The target was an XRE family transcriptional regulator from Bacillales.

Target sequence: MGVNYLLKVRLKEILESKPEYTQKRLAQETGIQPTTIAEIANNMRTTFNRSHLTKIAKVLQITDMNELFKLDEDE

Starting nanobody, numbered sequentially along the chain: QVQLVESGGGSVQPGGSLRLSCVVSGYASDIDLMGWFRQVPGKGLEWVSGIIIVFRATYYADSVKGRFTISQDNAKNTVYLQMNSLKPEDTAMYYCAADREIPVNLGGMSYWGKGTQVTVSS

Predicted complex (target, then binder):
């Protein structure tokens, strides 16, 4: 079996680095449900919605999407 | 409906280069993720590289970082894999894969090509 990779987001880390932002504030500014924001931030989803990621990146002023994503090896 | 056709494989000496192409036909505008996988005979399928089309975000397995580059030409519905500094261990059947979503598990792609052979021999 070859090595498999998981695509995850650094949203929780990014929000922790911005003291003025909470998940609740991000939900308000993106229009995304707060529970969905929490699921994304804690990497609880099995797929990502492109519209959600676009809105999050716009609100957080992320211009390089590689800042949002990370790649983990799956064992 | 979605069909993926790889091309550009062949034989090359170590240190050489090849460029693979993957042309998407069918309902290509809905594709969010494309990637390259490879399989050495007798071994499992290995993810090599991926691109999230709308974000132009690119990812690479550690074994190919710095040597391989994935890119896209949306006007031609094509994704490329530029493979430089090839090593004998890069010898494999290379498959293009695609998905209409952005799956967390990169091995869970929905559409697969039939592959193109790359052989690196000293």
């Amino acid at each position: 079996m070859g090595v498999n990779y998981l695509l995850k987001v650094r949203l929780k880390e990014i929000l922790e680095s911005k003291p003025e932002y909470t998940q609740k504030r991000l939900a308000q500014e993106t229009g995304i449900q707060p529970t969905t924001i929490a699921e994304i931030a804690n990497n609880m989803r099995t797929t990502f919605n492109r519209s959600h990621l676009t809105k999050i990146a716009k609100v957080l002023q992320i211009t390089d999407m590689n800042e949002l994503f990370k790649l983990d090896e799956d064992e | 409906q979605v069909q993926l056709v790889e091309s550009g494989g062949g034989s090359v000496q170590p240190g050489g280069s090849l460029r693979l192409s993957c042309v998407v036909s069918g309902y290509a505008s809905d594709i969010d993720l494309m990637g390259w996988f490879r399989q050495v005979p007798g071994k499992g399928l290995e993810w090599v590289s991926g691109i999230i089309i709308v974000f132009r975000a690119t990812y690479y397995a550690d074994s190919v970082k710095g040597r391989f580059t994935i890119s896209q030409d949306n006007a031609k519905n094509t994704v490329y894999l530029q493979m430089n500094s090839l090593k004998p261990e890069d010898t494999a059947m290379y498959y293009c894969a695609a998905d209409r979503e952005i799956p967390v598990n990169l091995g869970g792609m929905s559409y697969w090509g039939k592959g193109t052979q790359v052989t690196v021999s000293s």

Every structure and every effect on binding described here was computed rather than measured.

## Round 1

With A57→S in CDR2 and P103→V in CDR3, predicted affinity increased greatly, and this became the baseline. Position 57 still only grazed target M65 and N66, now also F69, while V103 brushed target L7, T46 and T47 as proline had. These contacts hardly explain the gain, though valine may better suit a stretch whose neighbours pair with the target backbone.

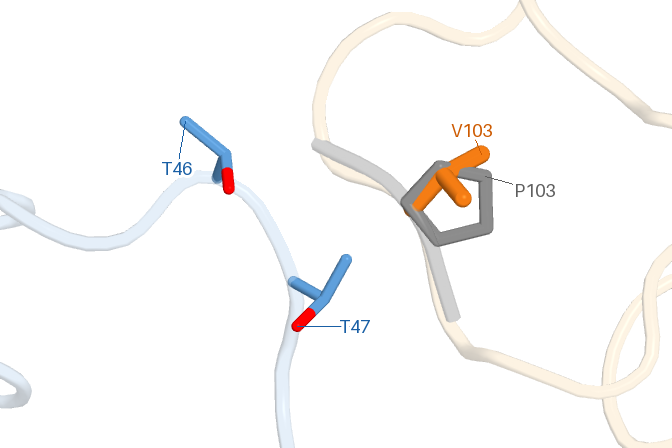
P103→V beside target T46 and T47, with the old side chain gray, the new one orange and target residues blue. The close-ups each come from a single predicted structure, whose polar contacts are dashed; the description keeps to bonds found in a majority of the models.

## Round 2

D32→T and Y59→E made binding far less likely, by the model, which found no reliable pose. D32 had formed a salt bridge with target R50, and Y59 had covered target L7, F69 and L71. Losing the ion pair or putting a charge on that hydrophobic patch could each have been responsible.

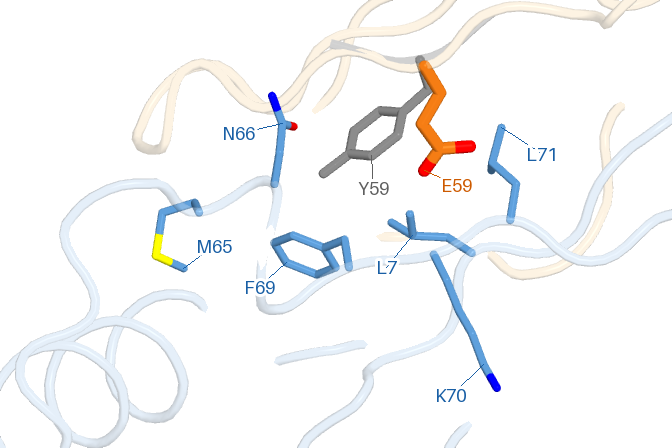
Y59→E, overlaid on the baseline pose, near target L7, F69 and L71.

## Round 3

S57→D, Y59→H and V104→L were expected to reduce affinity sharply, and the nanobody's placement became uncertain. V104 had nestled against target L6, T46 and F48, with backbone hydrogen bonds to L7 and T46. Leucine may have crowded that pairing, although the new charge and smaller ring near target F69 were also suspects.

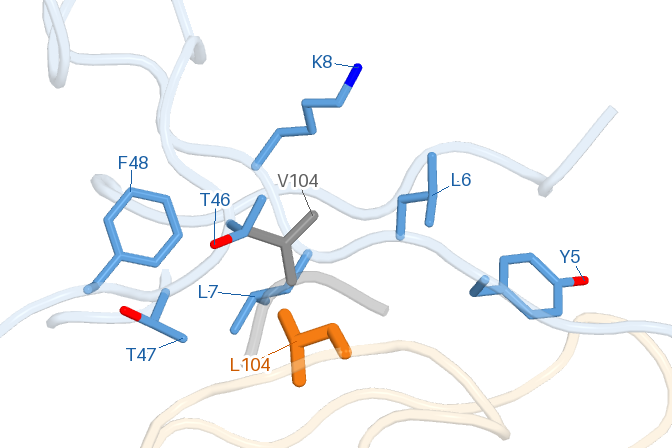
V104→L, overlaid on the baseline pose, among target L6, L7, T46 and F48.

## Round 4

Predicted affinity decreased steeply with V104→A and L106→I. Both positions kept their backbone hydrogen bonds, but A104 no longer reached target L6, while I106 touched target L71 as well as Y5. Elsewhere, binder Y59, A61 and N105 lost contacts with target L71, Y5 and N4, respectively. Backbone pairing apparently needed the surrounding side-chain contacts too.

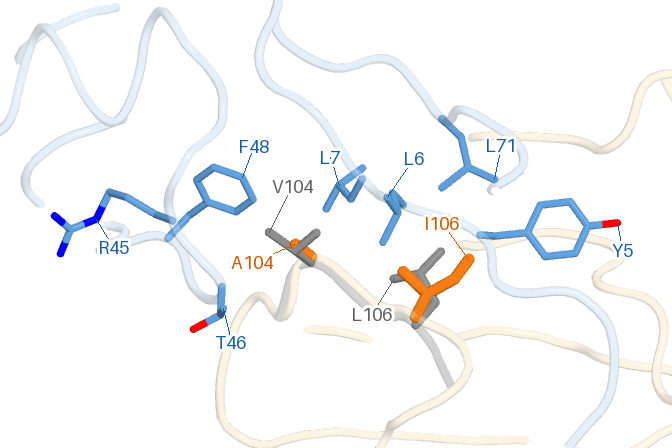
V104→A and L106→I with target Y5, L6, T46, F48 and L71.

## Round 5

I52→L, Y59→W and L106→I were predicted to diminish binding. Both CDR2 residues stayed on target F69, but L52 lost target L7 and W59 lost L71, which I106 picked up. Binder F55 gained target R50, while A61 left target Y5 and CDR3 lost its hydrogen bonds to N4. Since the replacements were all hydrophobic, shape probably mattered.

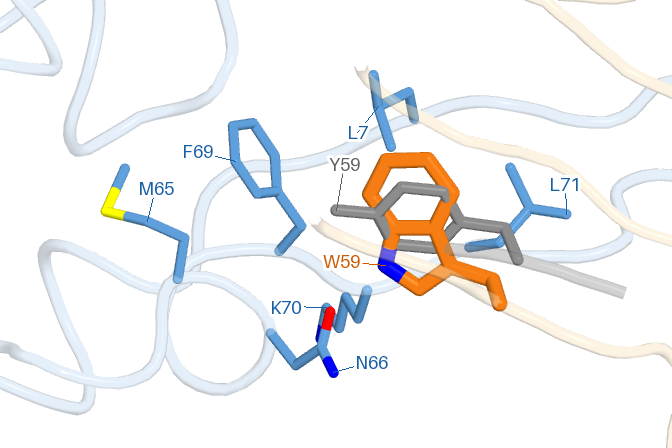
Y59→W beside target L7, F69 and L71.

## Round 6

By the model, a nanobody carrying D32→K, S57→Y and E101→I was much less likely to bind, and no dependable complex emerged. Lysine would face target R50 with a like charge, replacing the salt bridge. Tyrosine also added bulk near target M65 and N66, and E101 had rested on target T47, so the cause remained open.

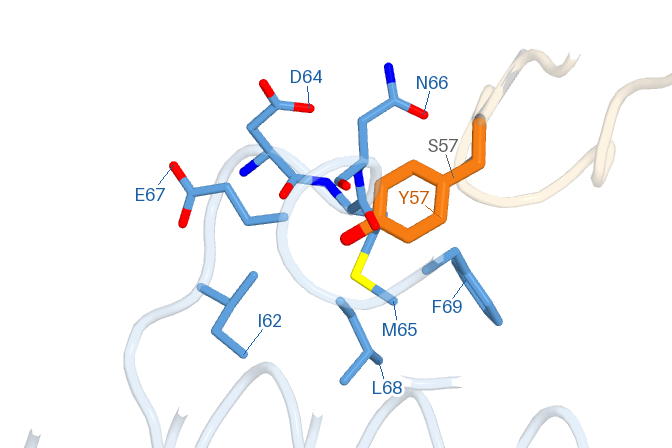
S57→Y, superposed on the baseline complex, near target M65, N66 and F69.

## Round 7

F55→L, T58→K and N105→T were expected to reduce affinity greatly, leaving the binding mode unresolved. F55 had lain against target L53, M65 and F69, a surface leucine may have underfilled. N105 had hydrogen-bonded to target N4 and touched L6, whereas T58 had only skimmed target N66.

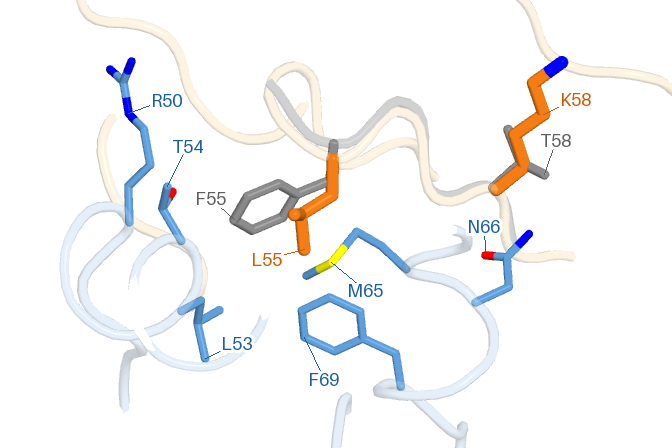
F55→L and T58→K, placed on the baseline pose, with target L53, M65, N66 and F69.

## Round 8

T58→V and I102→L brought a large decrease in predicted affinity, with no trustworthy pose. I102 had paired with the backbone of target F48 and leaned on F48 and R50. Its β-branched shape may have supported that pairing, but the loss of the hydroxyl at binder position 58 could also have mattered.

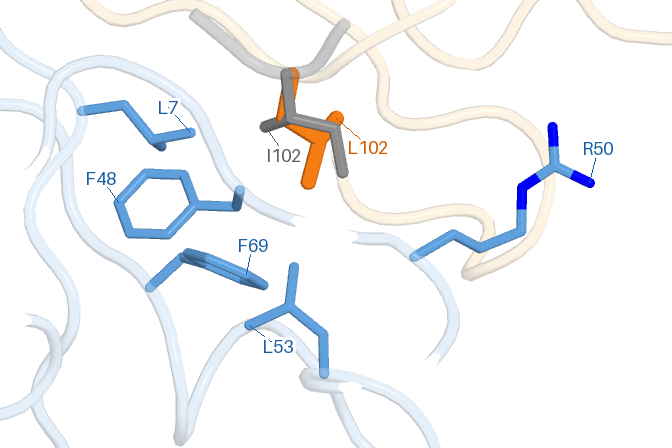
I102→L near target F48 and R50.

## Round 9

S57→V and Y59→H were predicted to boost binding, and both entered the baseline. Where serine had grazed target M65, N66 and F69, valine packed against them. H59 kept target F69 and L71 but released L7; binder F55 gained target R50, and A61 lost target Y5. Better hydrophobic filling at 57 was a plausible explanation, and histidine now seemed an unlikely sole cause of the loss in round 3.

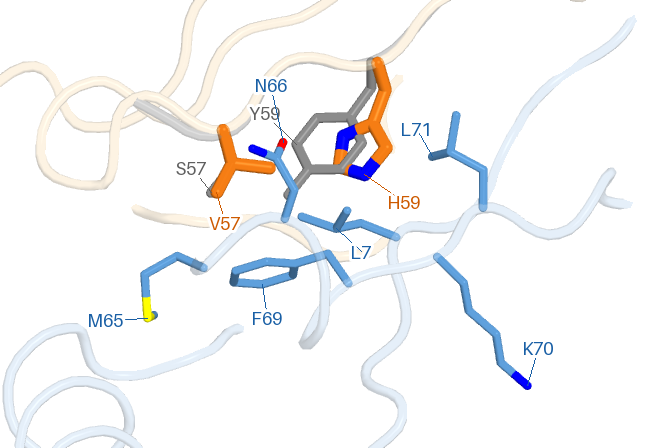
S57→V and Y59→H with target L7, M65, N66, F69 and L71.

## Round 10

After F55→Q, R56→I and L106→M, predicted affinity decreased sharply and the model could not settle on a pose. Glutamine put a polar amide where a ring had met target R50, L53, M65 and F69, which was probably costly. However, L106's contact with target Y5 and R56's glancing one with N66 were also at stake.

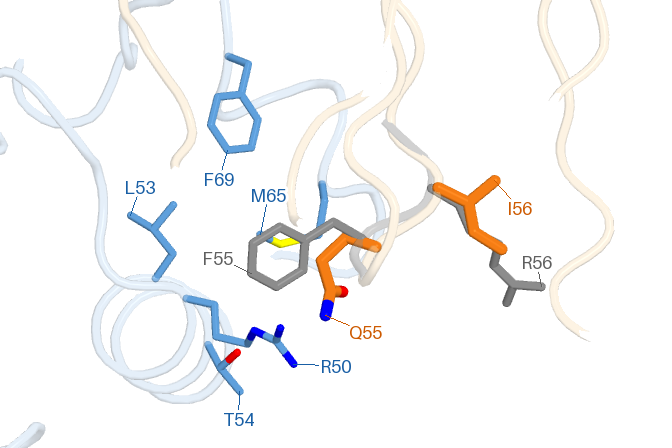
F55→Q and R56→I, overlaid on the baseline pose, near target R50, L53, M65 and F69.

## Round 11

A28→T and F55→W left predicted affinity about the same, and neither was kept. Position 28 made no consistent contact before or after. Tryptophan retained phenylalanine's partners and added target T54. Binder W47 gained a backbone hydrogen bond to target V3 and A61 regained Y5, while I52 lost target L7. The site evidently had room for a larger ring, without clear benefit.

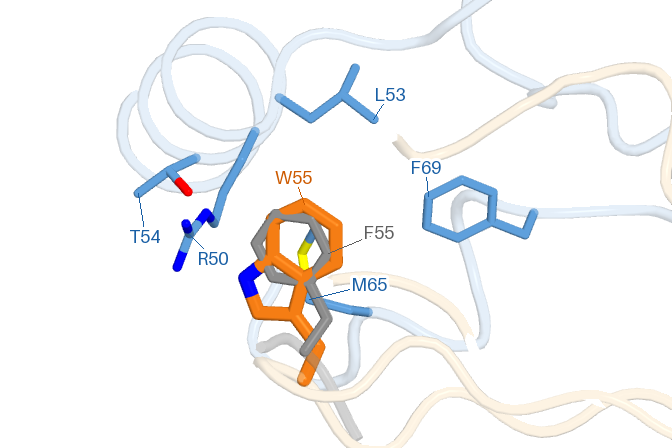
F55→W among target R50, L53, T54, M65 and F69.

## Round 12

Combining F55→W with L106→F and G107→F was expected to enhance affinity, and this became the baseline. W55 again reached target T54. F106 exchanged leucine's packing and backbone bond with target Y5 for packing against L7 and L71, while F107, like glycine, merely brushed target N4. Binder A61 and the D62 backbone bond now engaged target Y5, D32 packed against target R50, and I52 lost L7. Given round 11, the CDR3 changes probably contributed, though neither was isolated.

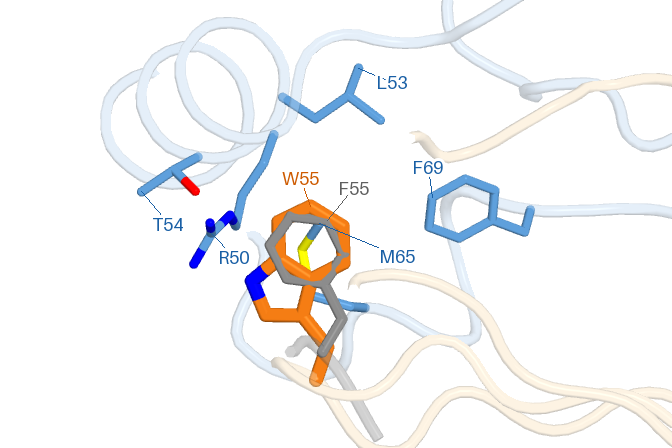
F55→W with target R50, L53, T54, M65 and F69.

## Round 13

W55→F, V104→I and F106→R were predicted to diminish binding severely, and the complex became ill-defined. Phenylalanine had served at 55 before, so suspicion fell on the other changes. Arginine brought charge to a position facing target L7 and L71, and isoleucine may have overfilled the space by target L6, T46 and F48.

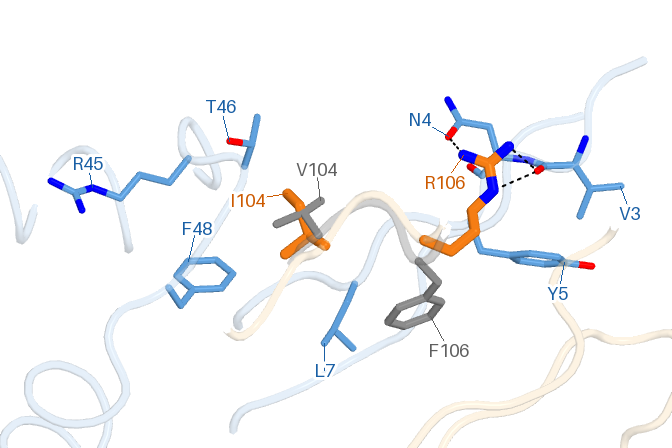
V104→I and F106→R, superposed on the baseline complex, near target Y5, L7, T46 and F48.

## Round 14

With I52→V, V57→L and T58→I, binding was far less likely, by the model. The shorter V52 lost target F69, L57 kept target N66 and F69 but lost M65, and I58 no longer brushed N66. Thinner coverage of the hydrophobic patch probably accounted for the decline.

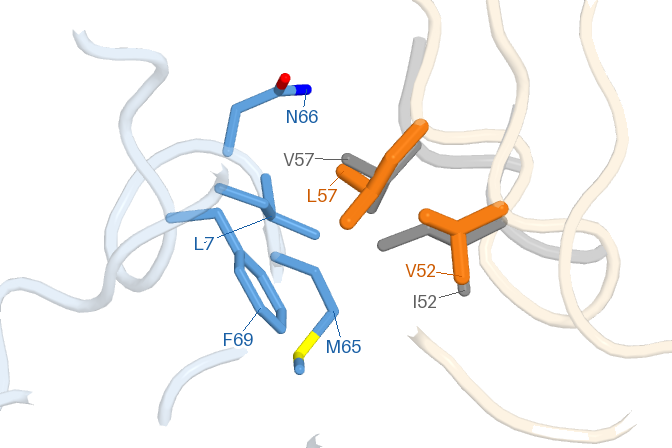
I52→V and V57→L beside target L7, M65, N66 and F69.

## Round 15

D32→E and V57→E were expected to reduce affinity substantially, and no credible pose was found. E57 would put a carboxylate where valine had covered target M65 and F69, probably at a desolvation cost. E32 kept its charge, but its extra length might have disturbed the salt bridge to target R50.

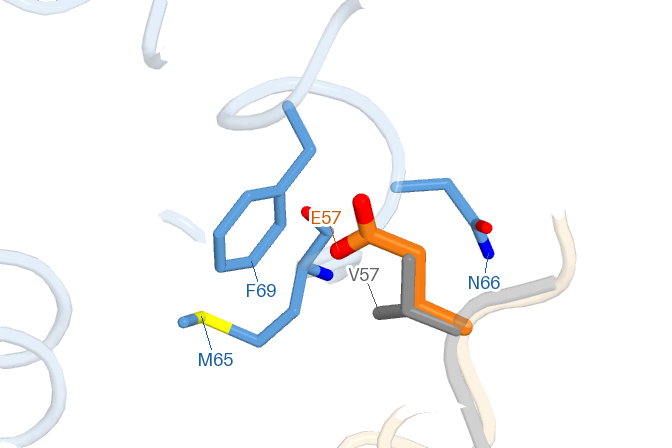
V57→E, placed on the baseline pose, near target M65, N66 and F69.

## Round 16

Predicted affinity decreased greatly with V57→N and I102→V. N57 held target M65 and F69 but lost N66, V102 kept both its packing and backbone bond with target F48, and binder D32 lost its packing against R50. These shifts seemed small for such a drop; an amide on a nonpolar surface may have added to it.

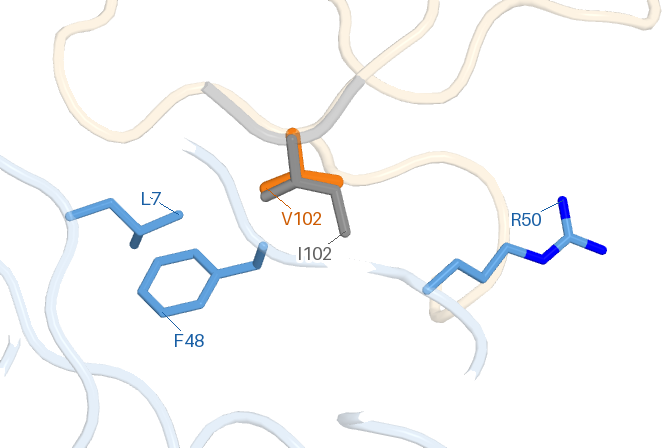
I102→V beside target L7, F48 and R50.

## Round 17

I102→L, N105→H and F106→L were predicted to diminish binding strongly. L102 and H105 preserved the contacts with target F48 and L6, respectively. L106 left target L7 and L71 for Y5, binder D62 lost its bond to Y5, and I52 regained target L7. This fitted a useful role for the ring at 106, although I102→L had also featured in the loss in round 8.

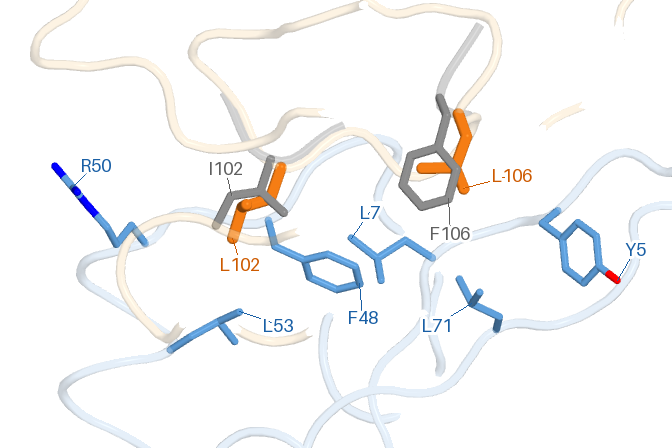
I102→L and F106→L with target Y5, L7, F48 and L71.

## The final design

The round 12 design was the best overall, with predicted affinity far above the start and a confidently modelled interface. It carried F55→W, A57→V, Y59→H, P103→V, L106→F and G107→F.

Final sequence: QVQLVESGGGSVQPGGSLRLSCVVSGYASDIDLMGWFRQVPGKGLEWVSGIIIVWRVTHYADSVKGRFTISQDNAKNTVYLQMNSLKPEDTAMYYCAADREIVVNFFGMSYWGKGTQVTVSS

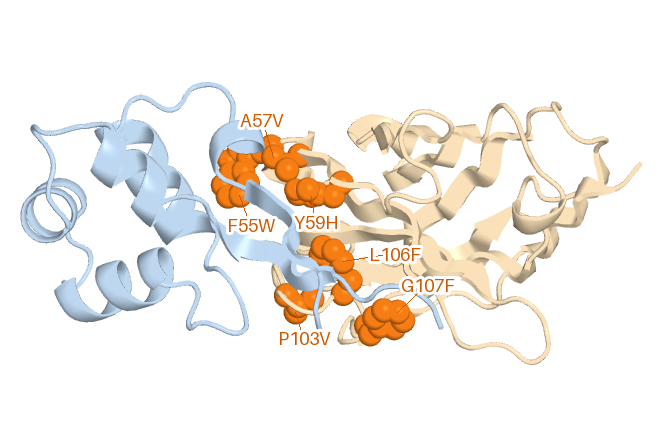
The whole final complex, with the target pale blue, the binder pale orange and side chains differing from the start as orange spheres.

The predictions favored close-fitting cover of target L53, M65, F69 and L71 by CDR2: isoleucine at 52, phenylalanine or tryptophan at 55, valine at 57, and histidine or tyrosine at 59. In CDR3 they favored β-branched I102, V103 and V104, with 102 and 104 pairing with the backbone of target F48, T46 and L7, and an aromatic at 106 against target L7 and L71. Binder D32 supplied the salt bridge to target R50, while framework W47 covered target Y5 and L71.

Because changes came in groups, these preferences remain inferences. The predictions argued against replacing D32, putting charge at 57, 59 or 106, removing the ring at 55, and even conservative swaps at 52, 102 and 104, where shape seemed to count as much as hydrophobicity.